Mutations in a minibinder against a PRC-barrel domain

A tyrosine in a surface loop is the most distinctive residue of this site on a PRC-barrel domain-containing protein from Streptomycetaceae. Nearby lie further loops, a strand carrying an arginine and a helix carrying two histidines. The binder is a helical protein of 63 residues.

Target sequence: MMLLTQALGRRVVAVDDASTLGTVSGFVVRPDGPQLAALRLRRPGGRSSVLSWARVRTVGADAVMVLSPEAAGKTSGDAVEEAGGPGLSRHAVRHGEVLGKRVLTDLGEDVGEVTDAEFDPGSGALLSVLVAGRTLDADTMTGLGSYALVVRAGAGQPPGSGGDPPDADGG

Starting binder sequence: SEEEISEEEFLRLVKRGRYKEAVEREKEVFKKMPEEELKLELGGYPSEIKEKLEKYVEEVRKQ

In silico complex, binder last:
């Protein structure tokens, strides 16, 4: 298993021509695995692009390997077009970045911000999310978007503090 | 703007509880969004906000 922050800054290298496409600068997560959907790349010259997880061949100790240079899609600093990952929209890529994301429960309680996550480098599956010094099982994640990473109520609470859910706000 | 509203503006409306207005100003985006993508998008809100947004999104998708 690997932490997302351990993969930051790794070179992305194409097997076909041994070229370096850039370095890993961020991670887009799909909450319905939860699963890595894409990596962000910082390219030479400070430009950025997005690499669909479907194009990743290996996450190695020293480098992320893709088959060819075209695996890194073109993003001109705006929404990225999908390079080959299912369930990945332009909006999801913009707002599915997990590191630094605000974490709320589905009742709106503030848990903190994501500082790291544990993932399987072979499959891209997320195993855990680290939030404010706590480790949450990735299965507690119910959503991830522009507003927040949402987890089930109780995931960031001590036992006995949130018994029954409150009634809906009357407005 | 002559484009869709910025995501900053959408989130500002949502944070102020102006859910109907937020959805209406982005209605073309919500009308075209595949159902699976819509569920992912709305899942990133706490339950009460999610329910309000889902209601208004359903309304604009019927138009």
């Amino acid at each position: 298993m690997m932490l997302l922050t351990q993969a930051l800054g790794r070179r992305v290298v194409a097997v076909d021509d041994a070229s370096t496409l850039g370095t890993v600068s961020g991670f887009v997560v799909r909450p319905d695995g939860p699963q890595l959907a894409a990596l962000r790349l910082r390219r030479p010259g400070g430009r950025s692009s997005v690499l669909s997880w479907a194009r990743v061949r290996t996450v190695g100790a020293d480098a992320v390997m893709v088959l060819s240079p075209e695996a890194a899609g073109k993003t001109s600093g705006d929404a990225v077009e999908e390079a080959g990952g299912p369930g990945l929209s332009r909006h999801a890529v913009r707002h599915g970045e997990v590191l630094g994301k605000r974490v709320l429960t589905d009742l709106g309680e503030d848990v903190g911000e994501v500082t790291d996550a544990e993932f399987d480098p072979g499959s891209g599956a997320l195993l855990s999310v680290l939030v404010a010094g706590r480790t949450l099982d990735a299965d507690t994640m119910t959503g991830l978007g522009s507003y927040a990473l949402v987890v089930r109520a109780g995931a960031g609470q001590p036992p006995g503090s949130g018994g029954d859910p409150p009634d809906a706000d009357g407005g | 703007s002559e484009e869709e509203i910025s995501e900053e503006e959408f989130l500002r409306l949502v944070k102020r509880g102006r859910y109907k207005e937020a959805v209406e100003r982005e209605k073309e985006v919500f009308k075209k969004m595949p159902e699976e993508e819509l569920k992912l998008e709305l899942g990133g809100y706490p339950s009460e906000i999610k329910e309000k947004l889902e209601k208004y999104v359903e309304e604009v998708r019927k138009q």

However plausible, the structures and binding effects described here are computed predictions, not measurements.

In the starting model, binder residues Leu11, Val14, Lys15, Tyr45, Pro46 and Ile49 surround target Tyr147. On the binder's third helix, Glu37, Leu40 and Glu41 meet target Ser89, Pro31 and His91, respectively. Backbone hydrogen bonds join binder Gly44 to target Ala148 and binder Ser47 to target Asp106, while binder Glu7 hydrogen-bonds to target His95. Each trial mutates the best binder so far, called the reference. Residues belong to the binder unless marked as the target's.

Trial 1 changes leucine 11 to phenylalanine and glycine 44 to tyrosine, and predicted affinity is lower. The variant cannot be placed reliably on the target. Gly44, at the end of the third helix, lies backbone to backbone with target Ala148, where a ring may not fit. The starting design remains the reference.

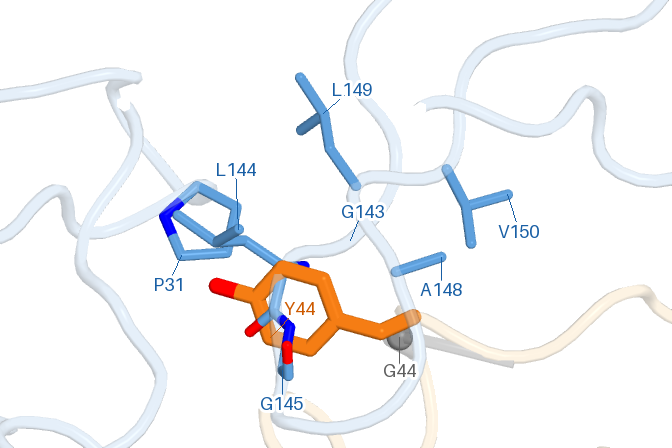
Glycine 44 to tyrosine, overlaid on the earlier pose near target Leu144, Gly145 and Ala148, with the old residue gray, the new one orange and target residues blue. These views use one predicted model apiece and draw its polar contacts as dashes; the text counts only contacts that most of the models share.

Trial 2 changes leucine 11 to phenylalanine alone, which is predicted to boost binding. Both side chains reach from the first helix to target Ser146 and Tyr147, but the ring probably covers this loop better. Glu41 gains a hydrogen bond to the backbone of target Ser146 and Pro46 meets target Asp106, although Glu7 and Ile49 lose packing contacts. This variant becomes the reference, and the comparison assigns the loss in trial 1 to Tyr44.

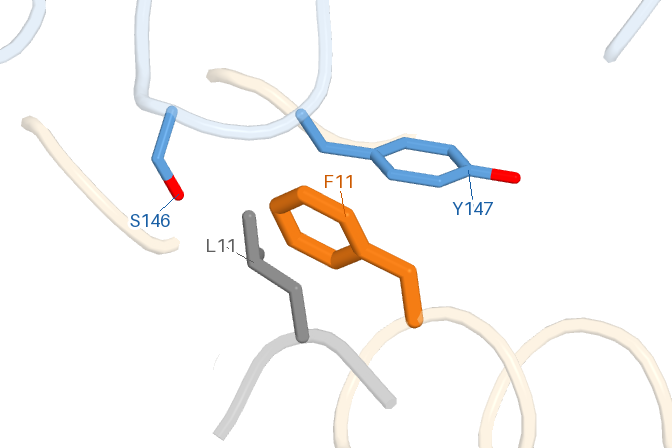
Leucine 11 to phenylalanine, beside target Ser146 and Tyr147.

Trial 3 combines arginine 12 to lysine, lysine 15 to glutamate and leucine 40 to glutamate. Predicted affinity is higher. On the first helix, Lys15 holds a positive charge near target Arg102, whereas Glu15 forms a salt bridge with it and both packs against and hydrogen-bonds to target Tyr147. Glu40 keeps the leucine's contact with target Pro31 and trades packing against target His91 for a hydrogen bond to target Ser89. Position 12 makes no lasting contact. Turning repulsion into attraction is a likely contributor, though no mutation is isolated. All three are carried forward.

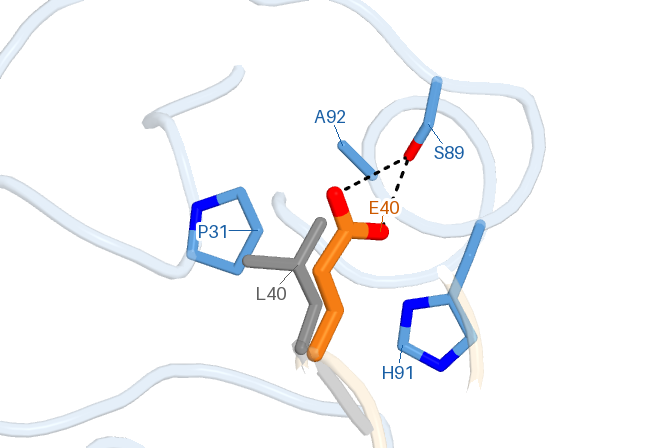
Leucine 40 to glutamate, with target Pro31, Ser89, His91 and Ala92.

In trial 4, glutamate 15 to leucine and glycine 43 to proline are predicted to diminish binding greatly. Leu15 gives up the salt bridge and lies against target Leu104 and Val150. Gly43 only grazes target Gly143, Leu144 and Val150, while Pro43 meets target His91. Gly44 loses its backbone bond and Tyr45 leaves target Tyr147, perhaps because proline distorts the end of the helix.

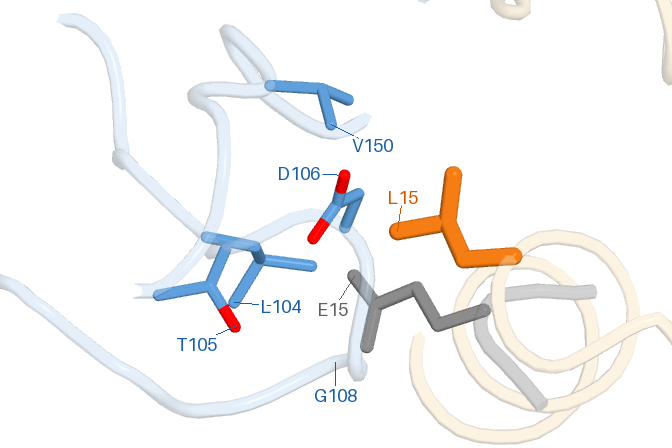
Glutamate 15 to leucine, with the old binder overlaid on the new pose near target Leu104 and Val150.

Trial 5 changes glutamate 48 to lysine, giving much lower predicted affinity. Glu48, on the fourth helix, has no persistent contact, and Lys48 merely brushes target Asp106 and Leu107. Yet the binder shifts, Phe11 leaves target Ser146, and Glu15 loses its hydrogen bond to target Tyr147. The charge reversal may act indirectly, since local contacts do not explain the shift.

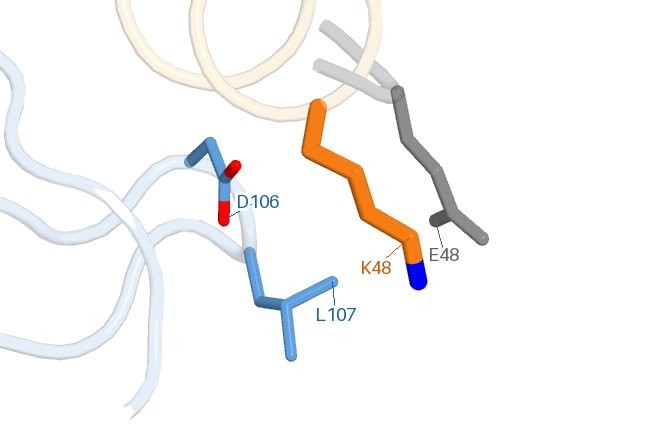
Glutamate 48 to lysine, near target Asp106 and Leu107.

Trial 6 pairs glutamate 40 to tryptophan with leucine 42 to isoleucine and is predicted to diminish binding. Trp40 spreads over target Arg30, Pro31 and Leu144 but lacks the hydrogen bond to target Ser89, while position 42 stays out of the interface. Glu7 gains a hydrogen bond to target His95. The added contacts may not repay the lost bond, or the branched isoleucine may suit the helix less well.

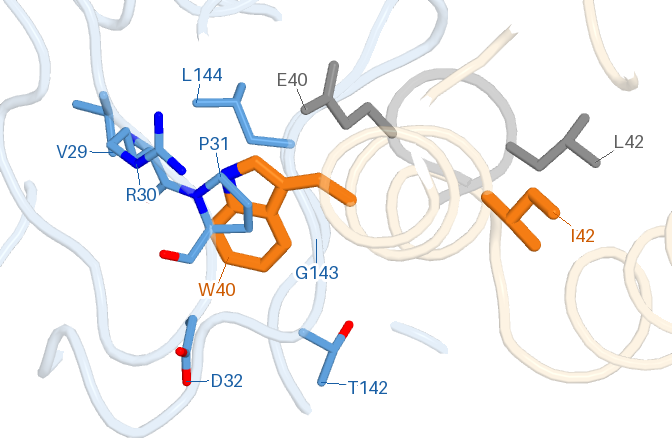
Glutamate 40 to tryptophan and leucine 42 to isoleucine, with target Arg30, Pro31 and Leu144.

Trial 7 pairs glutamate 26 to arginine with lysine 52 to glutamate, and predicted affinity is much higher. These positions, on the second and fourth helices, make no stable target contact before or after. Elsewhere, Glu37 gains packing against target Ser89 and a hydrogen bond to the backbone of target His91. Redistributed charge may settle the binder's fold or orientation, but the contacts give no direct explanation. Both mutations enter the reference.

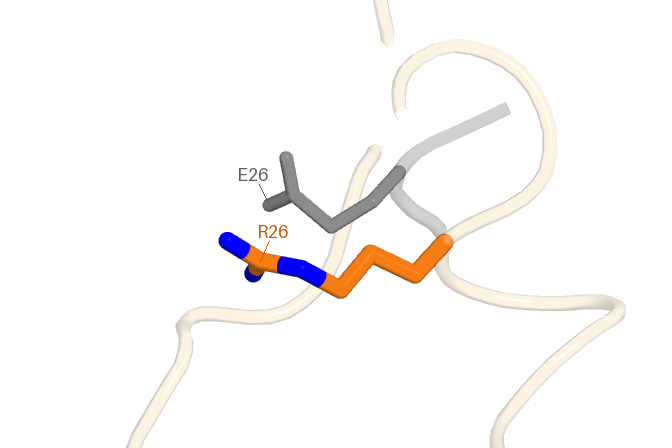
Glutamate 26 to arginine, with no target residue near enough to draw.

Trial 8 changes glutamate 37 to histidine, tyrosine 45 to leucine and proline 46 to methionine. Together they are predicted to diminish binding sharply, and no reliable complex emerges. In the reference, Tyr45 rests on target Tyr147 and Pro46 on target Leu104, Asp106 and Gly108. Removing a ring and a rigid proline may loosen this binder loop, while the Glu37 contacts are also at stake.

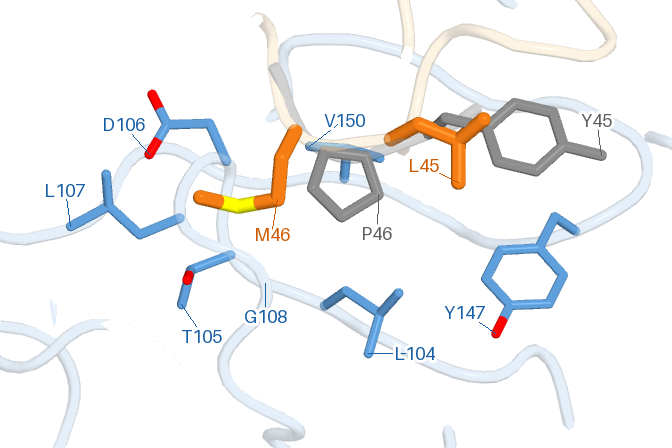
Proline 46 to methionine and tyrosine 45 to leucine, overlaid on the earlier pose near target Leu104, Asp106 and Tyr147.

With phenylalanine 11 to leucine, glutamate 15 to aspartate and glutamate 40 to arginine, trial 9 has far lower predicted affinity. Leu11 and Asp15 keep their predecessors' partners. Arg40 still touches target Pro31 but loses the bond to target Ser89, and Glu37 loses the contacts gained in trial 7. New contacts from Glu7, Val14 and Pro46 apparently do not offset a looser third helix and a smaller residue 11.

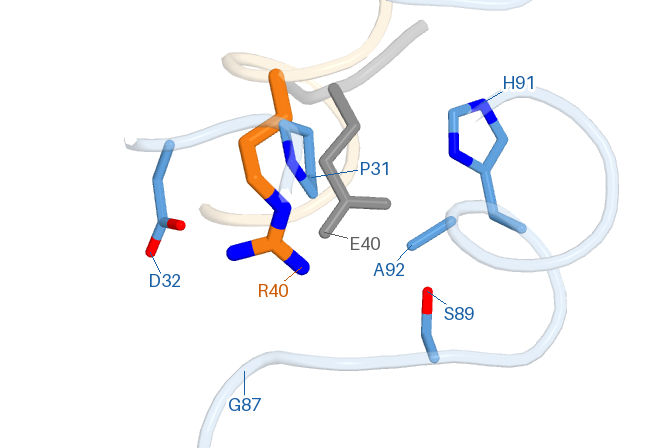
Glutamate 40 to arginine, with target Pro31, Ser89 and His91.

Trial 10 changes glutamate 40 to threonine and glycine 44 to leucine. Predicted affinity is much lower, with no dependable placement of the binder. Threonine may be too short to reach target Ser89, and leucine probably obstructs the backbone's approach to target Ala148.

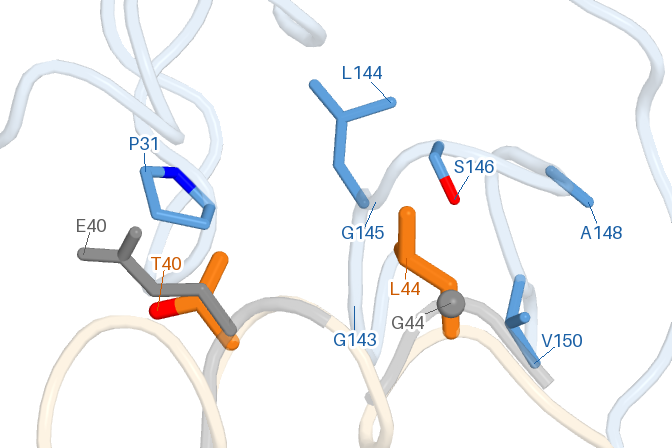
Glycine 44 to leucine and glutamate 40 to threonine, overlaid on the earlier pose near target Pro31, Gly145 and Ala148.

In trial 11, glutamate 7 to histidine, phenylalanine 11 to tryptophan and glycine 44 to methionine are predicted to diminish binding severely. The binder's position is uncertain, so new contacts cannot be assigned. Glu7 only skims target His95 and Ser146 in the reference, making crowding at position 44, or possibly 11, the likelier cause.

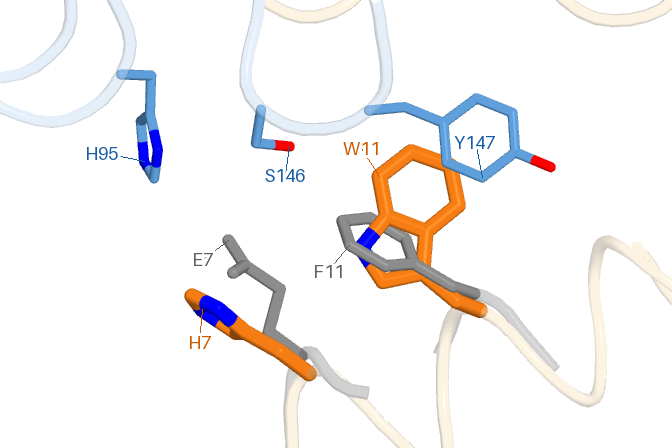
Phenylalanine 11 to tryptophan and glutamate 7 to histidine, overlaid on the earlier pose near target His95, Ser146 and Tyr147.

Trial 12 changes glutamate 7 to proline and phenylalanine 11 to leucine, and predicted affinity is far lower. Pro7 makes no lasting contact, Leu11 retains target Tyr147 but not Ser146, and Glu15 loses its hydrogen bond to that tyrosine. Either the proline or the smaller side chain could unseat the first helix.

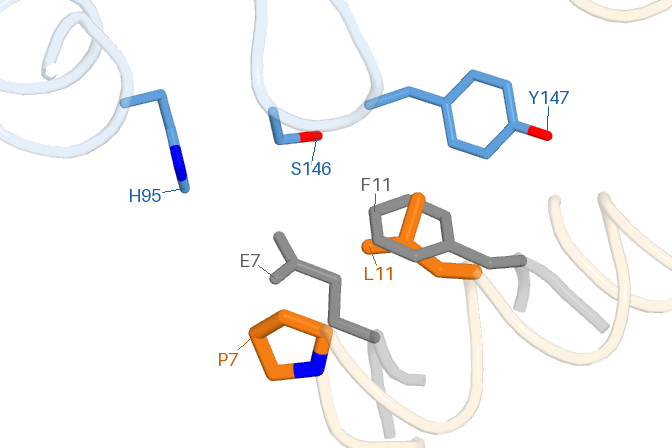
Phenylalanine 11 to leucine and glutamate 7 to proline, with target His95, Ser146 and Tyr147.

Trial 13, glutamate 15 to glutamine with glutamate 37 to aspartate, is predicted to diminish binding greatly. Neutral Gln15 keeps both interactions with target Tyr147 but loses the salt bridge. The shorter Asp37 still touches target His91, but hydrogen-bonds to target Ser89 instead of the histidine's backbone. Charge at one position and reach at the other may both matter.

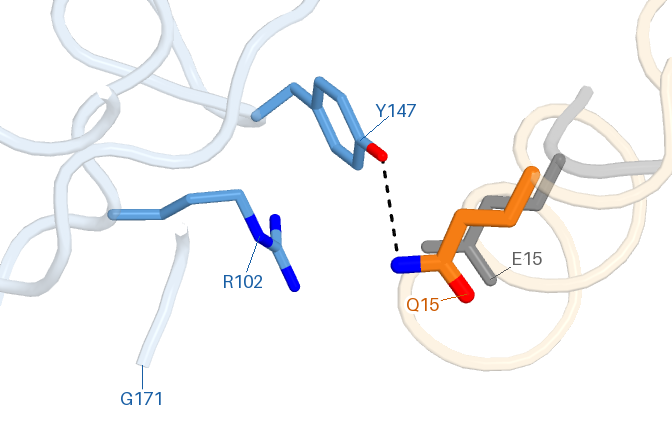
Glutamate 15 to glutamine, with target Arg102 and Tyr147.

Trial 14 changes glutamate 15 to leucine and tyrosine 45 to leucine. Predicted affinity is much lower, and the complex has no well-defined arrangement. Both original residues contact target Tyr147, and leucine probably replaces neither the glutamate's polar bonds nor the tyrosine's flat surface.

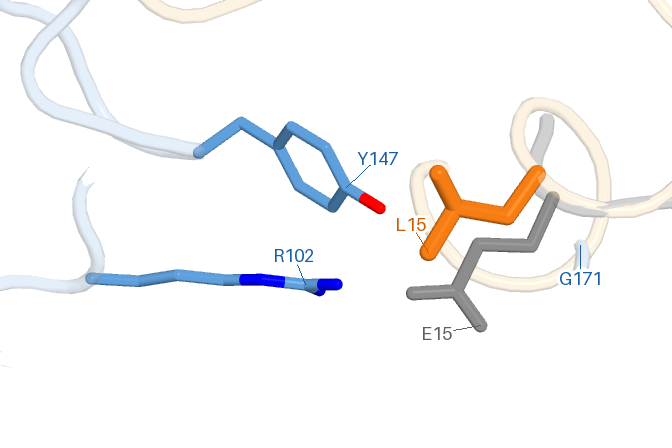
Glutamate 15 to leucine, overlaid on the earlier pose near target Arg102 and Tyr147.

Trial 15 combines glutamate 37 to asparagine, glycine 44 to methionine and tyrosine 45 to methionine, and is predicted to diminish binding sharply. The binder moves to another surface, with Asn37 at target Gln6, Leu8 and Gly9 and both methionines around target Arg42. These contacts probably reflect a lost fit at the original site.

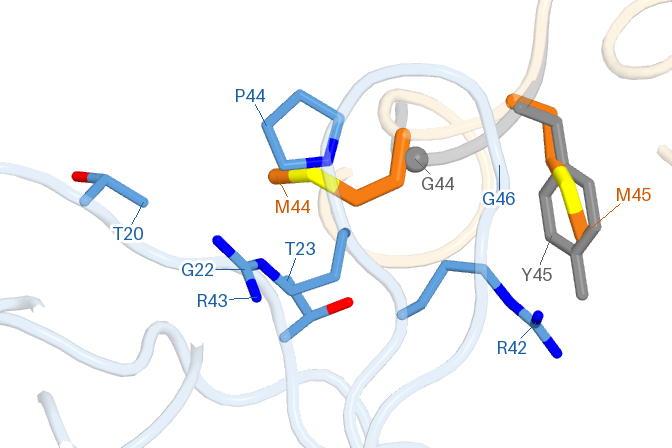
Glycine 44 to methionine and tyrosine 45 to methionine, with the old binder overlaid on the new pose near target Thr23, Arg42 and Arg43.

Trial 16 changes only glutamate 15 to aspartate, and predicted affinity is lower. Asp15 keeps the salt bridge and the hydrogen bond but no longer packs against target Tyr147. Glu37 leaves target Ser89, while Val14, Glu40 and Pro46 gain contacts. Glutamate's extra length seems to give a better overall fit. Aspartate does pack against the tyrosine in trial 9, so that contact may not be the whole reason.

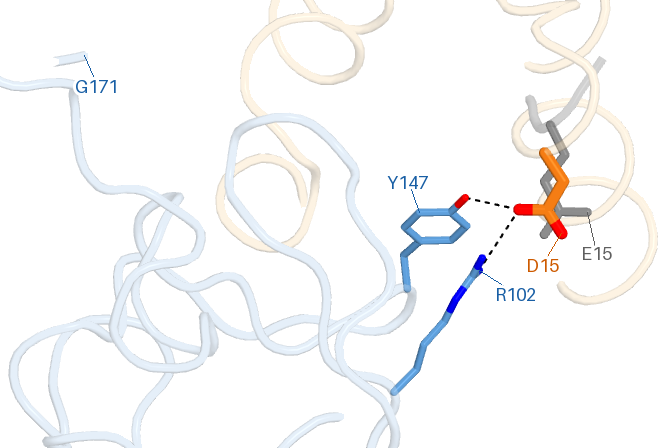
Glutamate 15 to aspartate, with target Arg102 and Tyr147.

In trial 17, glutamate 37 to glutamine, glutamate 40 to aspartate and glutamate 41 to arginine give far lower predicted affinity. No trustworthy pose results. The three glutamates hydrogen-bond to target Ser89, His91 and Ser146, with Glu41 bridging the latter two. Altering their charge and length together probably dismantles this network.

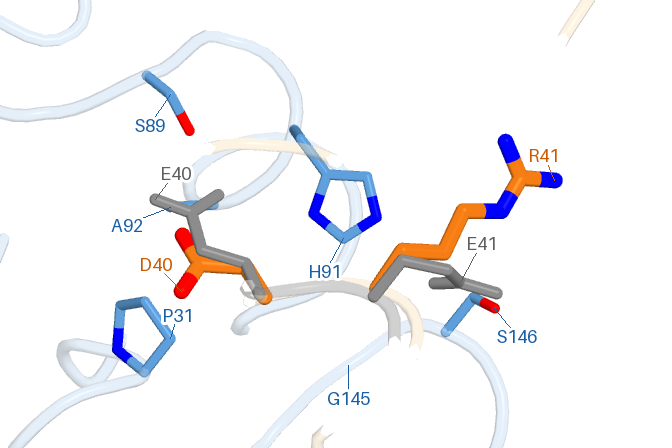
Glutamate 41 to arginine and glutamate 40 to aspartate, overlaid on the earlier pose near target Ser89, His91 and Ser146.

Trial 18 changes phenylalanine 11 to leucine and glutamate 15 to lysine, which is predicted to diminish binding greatly. Both positions keep their packing partners, and Glu7, Val14 and Pro46 gain contacts. However, Lys15 again faces target Arg102 with a like charge, a probable penalty added to the loss of the ring.

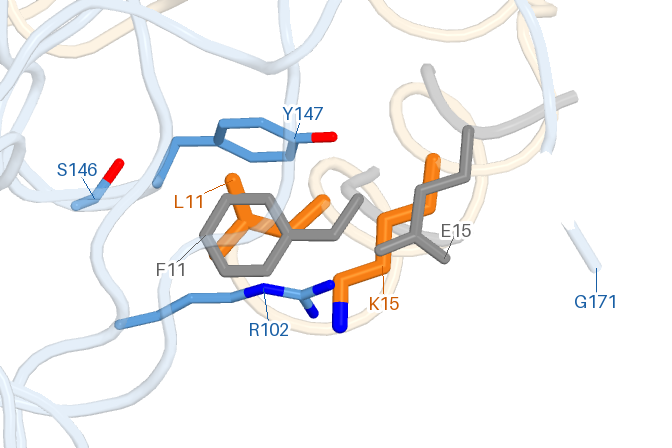
Glutamate 15 to lysine and phenylalanine 11 to leucine, with target Arg102, Ser146 and Tyr147.

Trial 19 changes glutamate 37 to arginine, and predicted affinity is much lower. Arg37 packs against and hydrogen-bonds to target His91, but the bond to that residue's backbone is gone, and positions 37 and 40 both lose target Ser89. This suggests that position 37 needs a hydrogen-bond acceptor of suitable reach, which arginine's side chain lacks.

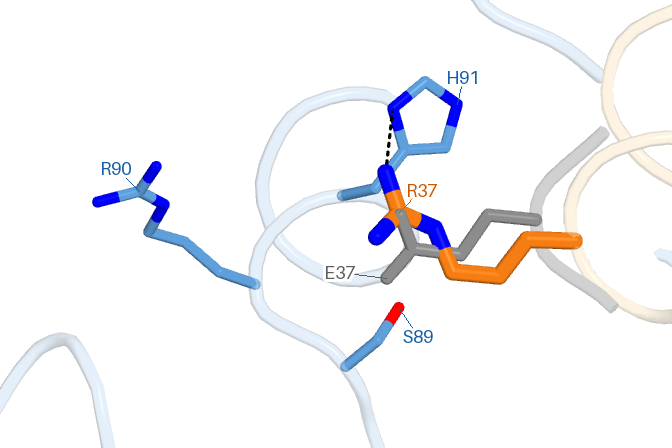
Glutamate 37 to arginine, with target Ser89, Arg90 and His91.

The best design overall is that of trial 7, with much higher predicted affinity than the start and a confidently modelled interface. It carries Phe11, Lys12, Glu15, Arg26, Glu40 and Glu52.

Final binder sequence: SEEEISEEEFFKLVERGRYKEAVERRKEVFKKMPEEELKEELGGYPSEIKEELEKYVEEVRKQ

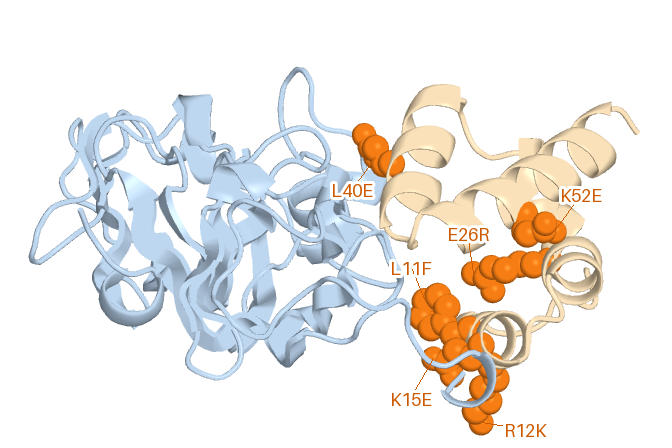
The final complex, with the target pale blue, the binder pale orange and side chains that differ from the start as orange spheres.

Against this target, the predictions favor phenylalanine over leucine at position 11, covering target Ser146 and Tyr147, and glutamate at position 15, linking target Arg102 and Tyr147. They favor glutamates at 37, 40 and 41 as hydrogen-bond partners for target Ser89, His91 and Ser146, although only position 37 is tested alone. Glycine at 44 appears necessary for close approach to target Ala148, and the preferred model retains the packing of Tyr45 and Pro46 and the bonds from Ser47 to target Asp106. Away from the interface, Arg26 and Glu52 are favored as a pair. The predictions argue against bulk at position 44, positive charge at 15, 37 or 48, and shorter or neutral replacements for the interface glutamates. With less certainty, they also disfavor proline in the contacting helices.